Side-chain swaps in a minibinder designed against a DrrA-like domain

Target sequence: MGLIHHPPVLFLDEPTTGIDPAARADMWAEIADLARGGTTVLLTTHYLEEADQLADQVAIVDRGRVVATGTPDTLKSGLRGDAVVVELAPEADPAHAEAVLVRAGAREITGEARIFRARVDDGAQAVPAFLAALEQAGVPVAAITVARPSLDDVYLRHTGRTLVAA

Starting binder sequence: SSKEKLIAILKAIEEILLEALEKGLLIIIIPQQSPEVARRVIKALQEDQDEFDKAFDEYRKNGKDDSKIVAAFEKVMEKLRNQ

Here is the predicted structure of the unmutated complex.
Amino acid sequence: MGLIHHPPVLFLDEPTTGIDPAARADMWAEIADLARGGTTVLLTTHYLEEADQLADQVAIVDRGRVVATGTPDTLKSGLRGDAVVVELAPEADPAHAEAVLVRAGAREITGEARIFRARVDDGAQAVPAFLAALEQAGVPVAAITVARPSLDDVYLRHTGRTLVAA
Amino acid sequence: SSKEKLIAILKAIEEILLEALEKGLLIIIIPQQSPEVARRVIKALQEDQDEFDKAFDEYRKNGKDDSKIVAAFEKVMEKLRNQ
Repeated sequence: MGLIHHPPVLFLDEPTTGIDPAARADMWAEIADLARGGTTVLLTTHYLEEADQLADQVAIVDRGRVVATGTPDTLKSGLRGDAVVVELAPEADPAHAEAVLVRAGAREITGEARIFRARVDDGAQAVPAFLAALEQAGVPVAAITVARPSLDDVYLRHTGRTLVAA
Repeated sequence: SSKEKLIAILKAIEEILLEALEKGLLIIIIPQQSPEVARRVIKALQEDQDEFDKAFDEYRKNGKDDSKIVAAFEKVMEKLRNQ
């Protein structure tokens, strides 16, 4: 380390926009090191993974208003249920699959092509139910997994939209 | 108005930051439809960087007295009101 003294506070506007993934990871590590060294960092971003990996505290802003605040874990724990990710086999009809999943209890379905992400009350119960419903409807499935809620899910819940990358 | 939105966001940032001063990293997620808001918020804070440096140094040296951090945010908001 060439510098002995770190600034007490640092304000960064979308510092990783437009850089490649390896450079982004390096910058994340640098920012985390500054924070561990006592620098207070305020950072803006539209990359939710960046907030999920780095933030001690998050504020979500929509249309000029703060719609949610908290730690990443607190915000994610405020969502009810689990996420289920369904990957369809290549021959499956996505529109038919989506209709089956909705009937089986899936909420807030997002995705495109052959991969759907949906919210359910209980992932352990939903996975067998979704598999049974899709098989009964003749919709072939490549994979189905349970995922923890993400900050993308938090953003969708509070705004009704998915985040659009710049 | 956009000025009122900036001031409201700055007040929210101040509140969150004051509750988490012992933690080092606050991230604000700004959706794409308001990218200019993020830029203006950060620019407004950066214009008073020296004042914030002093306020945070004072907080760390003087028994976690945040009064100068509060004053620094108020100064930024007042400058925005007067533009």

The target was the Daunorubicin resistance ATP-binding protein DrrA1-3-like C-terminal domain-containing protein from Actinomycetes. The site centred on its largely nonpolar strands. Helix 1 of the 83-residue binder lay against target L42, A59, V61 and V66, while helix 2 ran along target P8 to D13. A short binder strand linked the helices. All structures and outcomes were computed rather than measured, with each swap judged from a predicted complex. Each variant was compared with the baseline, the best design up to that point.

Trial 1, D53→W/R60→N, underperformed the starting design in silico. In binder helix 2, D53 had rested on target P8, and R60 had hydrogen-bonded to target T40 and the backbone of P8 and G38. The variant could not be placed reliably, so its contacts were unknown. Tryptophan may have been too bulky beside P8, but the two effects could not be separated.

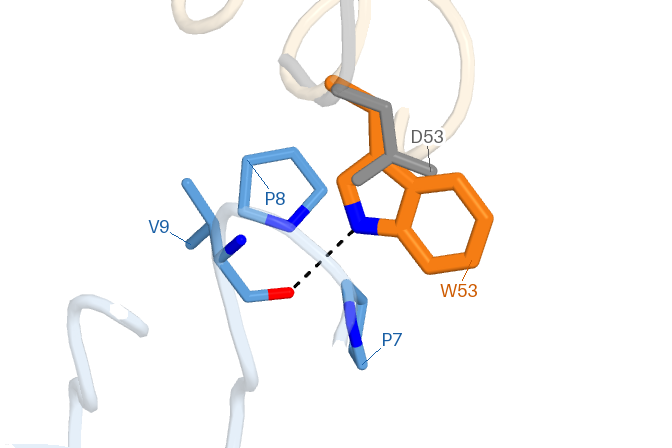
D53→W near target P7, P8 and V9, with the old side chain in gray, the new one in orange and target residues in blue. Only one of the repeated predictions is pictured each time, with dashes for its possible hydrogen bonds; the text counts only contacts that most of the models share.

In trial 2, Q49→L/R60→Y was predicted to impair binding severely. Binder Q49, also in helix 2, had packed against target F11 and hydrogen-bonded to the backbone of V9, a bond that a leucine side chain cannot make. Tyrosine replaced the flexible, charged R60 with a rigid ring. The binding mode was again uncertain, leaving either swap a possible cause.

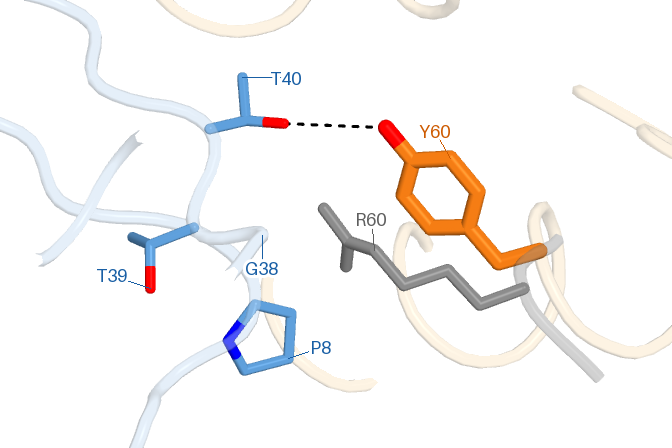
R60→Y beside target P8, G38, T39 and T40.

Predicted binding was weaker with A20→G/I29→K in trial 3. Binder A20, in helix 1, had only grazed target Q57, and I29, in the strand, lay loosely near target T45, A59 and V61. No dependable complex emerged. Glycine tends to destabilize helices, and lysine brought a charge near nonpolar surface, so either could have mattered despite the sparse original contacts.

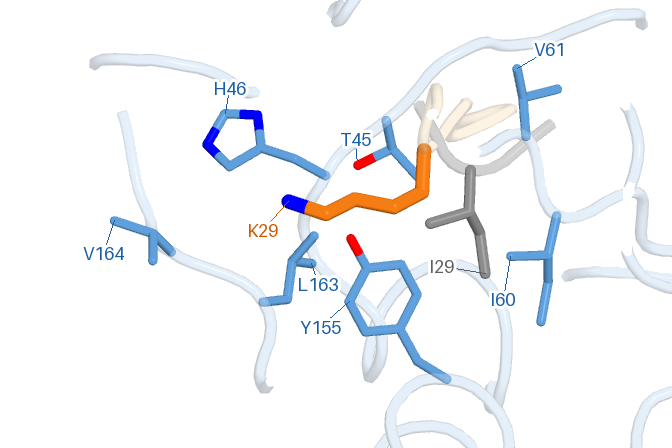
I29→K, overlaid on the earlier pose, near target T45, I60, V61 and Y155.

Trial 4 combined P31→S/L45→I and underperformed by a wide margin in silico. Binder P31, in the strand, had made marginal contact with target V61, Y155 and L163, while L45 in helix 2 had leaned on target F11. The variant's position was unresolved. A small polar serine may have suited those nonpolar neighbours poorly, although it was not tested alone.

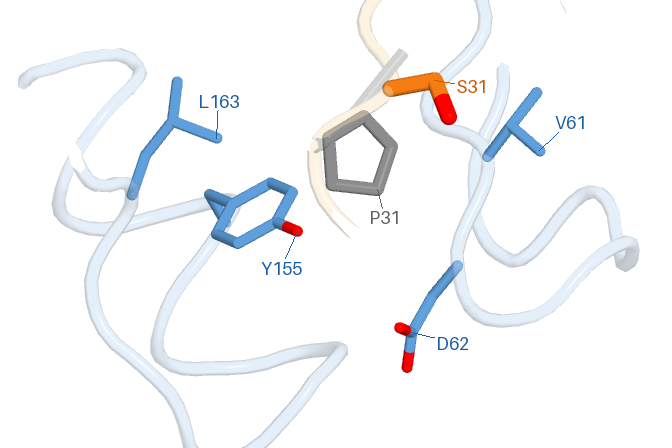
P31→S near target V61, D62, Y155 and L163.

With K23→F/D53→P, trial 5 gave much weaker predicted binding. Binder K23 in helix 1 had scarcely reached target D56, and D53 had contacted target P8. The model found no convincing placement. Proline lacks the backbone NH that a helix needs and may have distorted helix 2, while phenylalanine removed a charge near an acidic target residue.

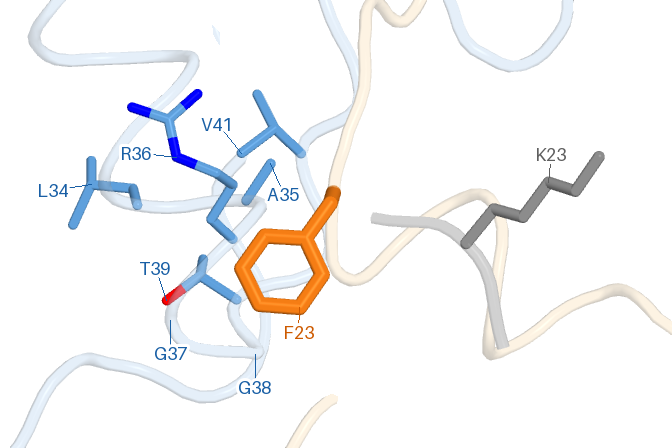
K23→F, overlaid on the earlier pose, near target A35, R36, G37 and G38.

In trial 6, R39→H/I42→M was predicted to improve binding greatly. Both positions lay in binder helix 2. R39 had only brushed target D13, whereas H39 hydrogen-bonded to it. M42 kept the isoleucine's contacts with target F11, L12, D13 and T44 and also reached target L42, plausibly because methionine is longer and more flexible. Binder A38 lost contact with target T44. Neither swap could be credited alone, and both entered the baseline.

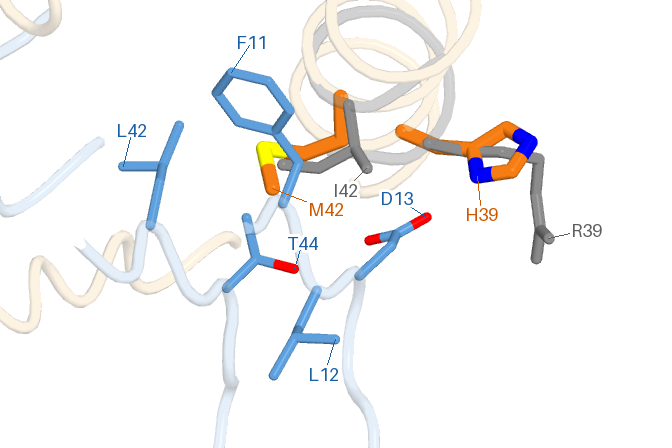
I42→M and R39→H with target F11, L12, D13, L42 and T44.

Trial 7, L21→A/Q32→M, outperformed this baseline in silico. Binder L21 had hardly touched target T40, and alanine made no stable contact. In the loop after the binder strand, M32 gave up the glutamine's hydrogen bond to target Y155 but still packed against Y155 and L163. It also reached target I60, V61 and D62 and paired with the V61 backbone. Binder I27 and I28 gained packing as well, although F56 left target T40. The broader nonpolar contact may have outweighed the lost bond, and both swaps were kept.

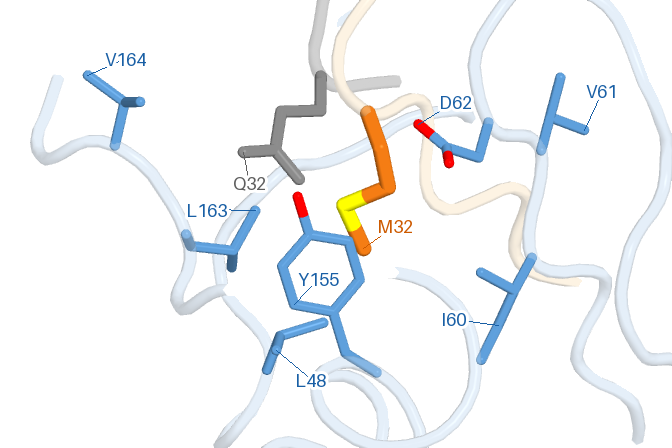
Q32→M among target I60, V61, D62, Y155 and L163.

Predicted binding was stronger again in trial 8, with L26→R/D53→S. Binder L26, just before the strand, had nestled among target I31, V41, L43, L54 and A55 and paired with the backbone of D56 and Q57. R26 instead lay against target A35 and G38, hydrogen-bonded to the G38 backbone and paired with V41. S53 still touched target P8.

The binder also shifted. Its I27 took over the pairing with target D56 and Q57, and its M32 now lay on target T44. In helix 1, binder K5 and I9 lost contacts while A12 and I16 gained them. Arginine, poorly suited to a nonpolar pocket, may have favored this new strand alignment. Both swaps were carried forward.

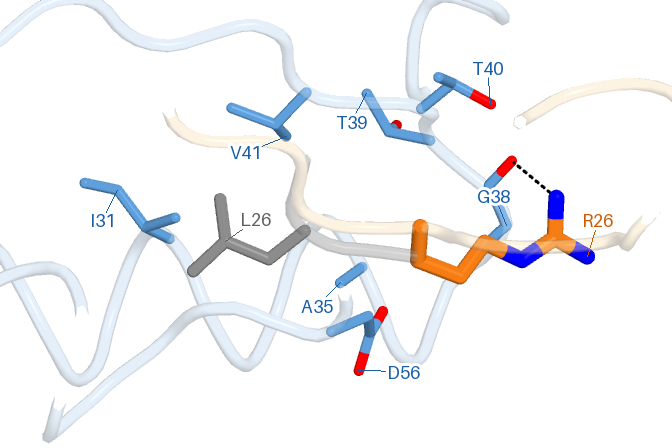
L26→R near target I31, A35, G38, V41 and D56.

Trial 9, I28→F/Q46→W, was predicted to impair binding. Binder F28 preserved the strand's backbone pairing with target V41 and L43 and added contact with target Q57. In helix 2, however, W46 lost the glutamine's hydrogen bond to the target F11 backbone and only skimmed L10 and F11. That loss was the more evident explanation, though a cost from F28 could not be excluded.

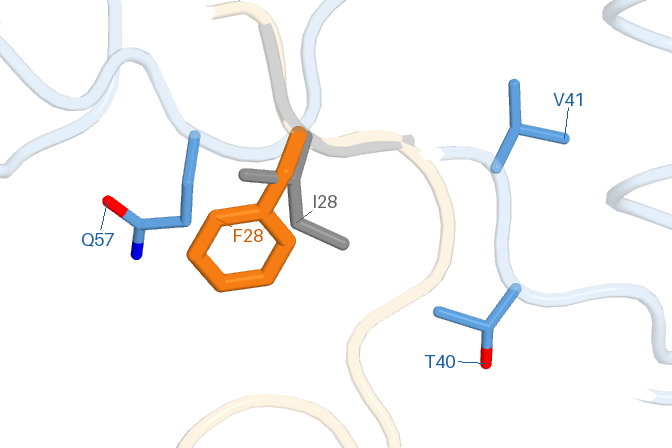
I28→F beside target T40, V41 and Q57.

In trial 10, L17→M/L25→V left predicted binding essentially unchanged. Binder M17 in helix 1 kept target L42 but lost F11, and the shorter V25 in the following loop kept target D56 but lost Q57. Binder I28 gained contact with target L42. These small changes between nonpolar side chains appeared tolerable, and the baseline stood.

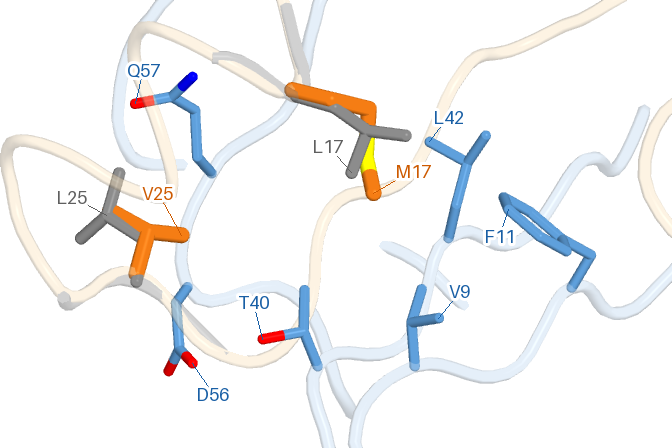
L17→M and L25→V with target F11, L42, D56 and Q57.

M42→G/L45→E, in trial 11, made predicted binding far weaker. Binder M42 had covered target F11, L12, D13, L42 and T44, whereas glycine only grazed D13. Binder L45 had packed on target F11, but glutamate found no lasting contact. The hydrogen bonds from binder Q46 and Q49 to the target backbone also disappeared. Stripping nonpolar cover from around F11 and introducing a charge probably loosened this stretch of helix 2.

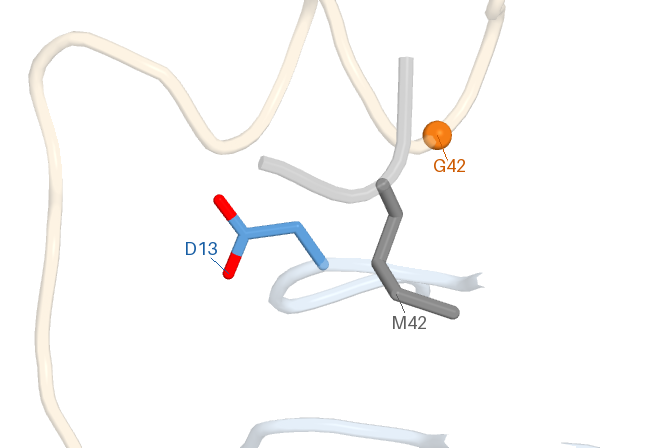
M42→G near target D13, with the old binder overlaid on the new pose.

Trial 12, I29→F/H39→K, performed on a par with the baseline in silico and was not adopted. Binder F29 retained the backbone pairing with target Q57 and A59 and the packing on L43, A51 and A55, and extended to target W28, T45, E50, L54 and V58. K39 lost the histidine's hydrogen bond to target D13. Either a gain offset a loss or neither change mattered much.

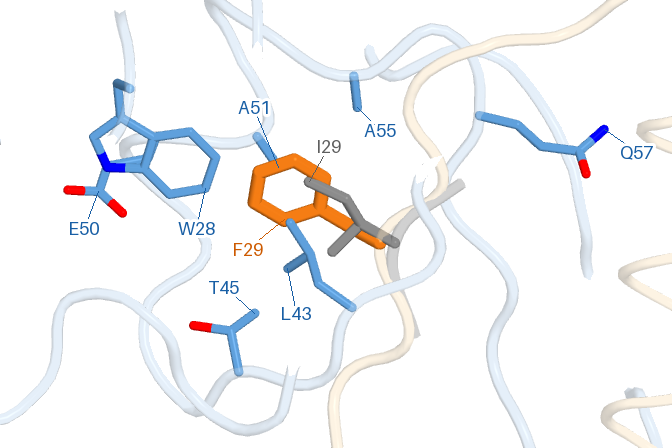
I29→F among target W28, L43, T45, E50, A51 and A55.

In trial 13, P31→L/R60→P was predicted to have little effect on binding, and the baseline was retained. Binder L31 kept the proline's contacts with target L48, V58, Y155 and L163, added I60, and paired with the backbone of A59 and V61, helped presumably by its free NH. Binder P60 lost all the arginine's contacts, and binder I30 lost its pairing with target T45. The hydrogen bonds of R60 thus seemed dispensable here, unless L31 compensated.

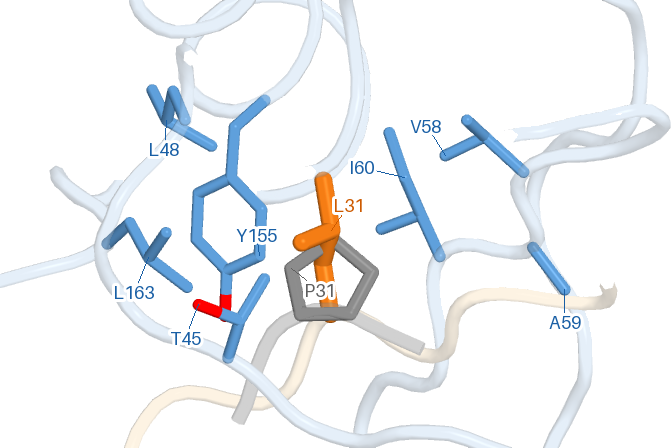
P31→L among target L48, V58, A59, I60, Y155 and L163.

Predicted binding also stayed level with E15→I/R60→K in trial 14. Binder E15 in helix 1 had touched target V66, but isoleucine did not hold that contact. K60 merely brushed target G38, without the arginine's hydrogen bonds. With no new contact to compensate, both positions appeared to contribute little in this baseline, which remained in place.

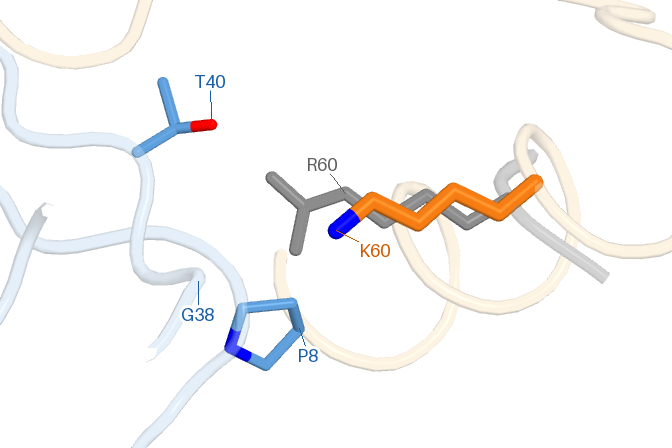
R60→K near target P8, G38 and T40.

Trial 15, R26→I/I27→V, underperformed in silico. Binder I26 settled against target I31, A35, L54 and A55 and paired with D56 and Q57, much as L26 once had. V27 moved from that site to pair with target V41 and L43. Helix 1 also shifted back, regaining contacts through binder K5 and I9 and losing those that A12 and I16 had gained. This supported the inference that a nonpolar residue at binder position 26 favored the earlier, less favorable alignment, although V27 may have contributed.

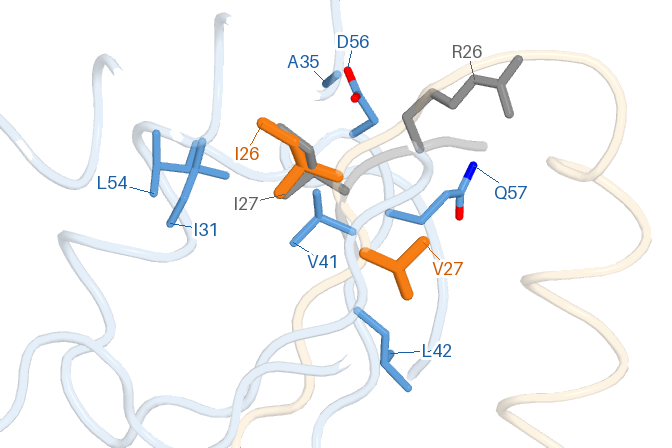
R26→I and I27→V with target I31, A35, V41, L54, D56 and Q57.

In trial 16, M42→I/L45→I matched the baseline in silico and was not kept. Binder I42 contacted target F11, D13 and T44 but not L12 or L42, and I45 still packed on target F11. Methionine therefore did not seem essential. Tolerance of I45 also pointed toward P31→S as the liability in trial 4, though the baseline had since changed.

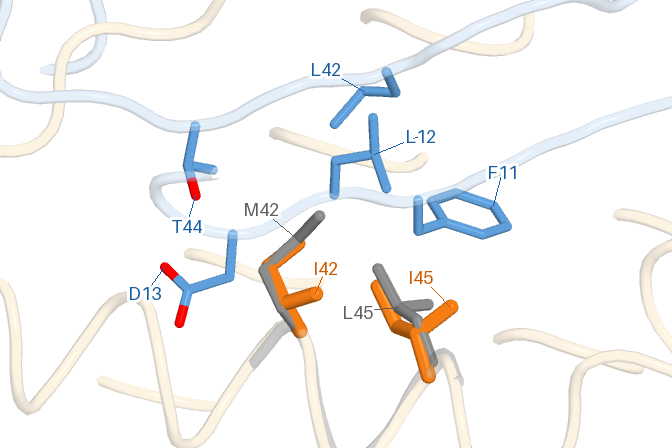
M42→I and L45→I with target F11, L12, D13, L42 and T44.

The best design came from trial 8. It carried L21→A/L26→R/Q32→M/R39→H/I42→M/D53→S, had a confidently modelled interface and far outperformed the start in silico.

Final binder sequence: SSKEKLIAILKAIEEILLEAAEKGLRIIIIPMQSPEVAHRVMKALQEDQDEFSKAFDEYRKNGKDDSKIVAAFEKVMEKLRNQ

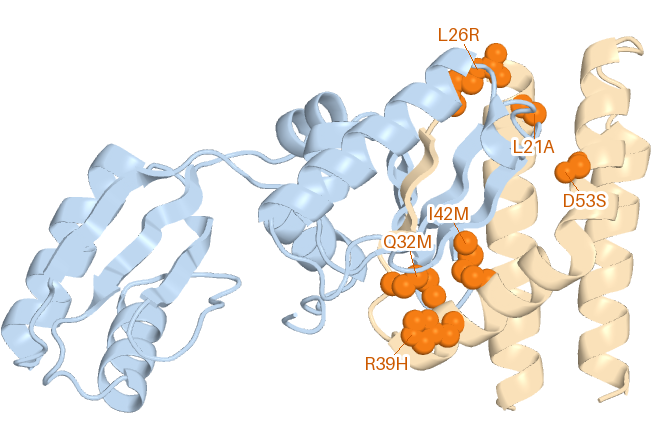
The final complex, with the target in pale blue, the binder in pale orange and side chains that differ from the start as orange spheres.

Overall, the predictions favored a binder whose residues 26 to 32 paired with target backbone on both sides, at V41 to T45 and D56 to A59. Arginine at binder position 26 accompanied the preferred alignment, whereas leucine and isoleucine accompanied the earlier one. The strand suited nonpolar side chains, with isoleucine or phenylalanine at 29 and proline or leucine at 31, followed by methionine at 32. In helix 2, the predictions favored sizeable aliphatic residues at 42 and 45 over target F11, glutamines at 46 and 49 to bond with the target backbone, and a small residue at 53. Binder H39 offered a hydrogen bond to target D13 but, like E15 and R60, appeared replaceable.

The changes to avoid, each inferred from paired swaps, were lysine at binder position 29, serine at 31, glycine at 42, glutamate at 45, replacement of the glutamines at 46 and 49 with hydrophobic residues, and tryptophan or proline at 53.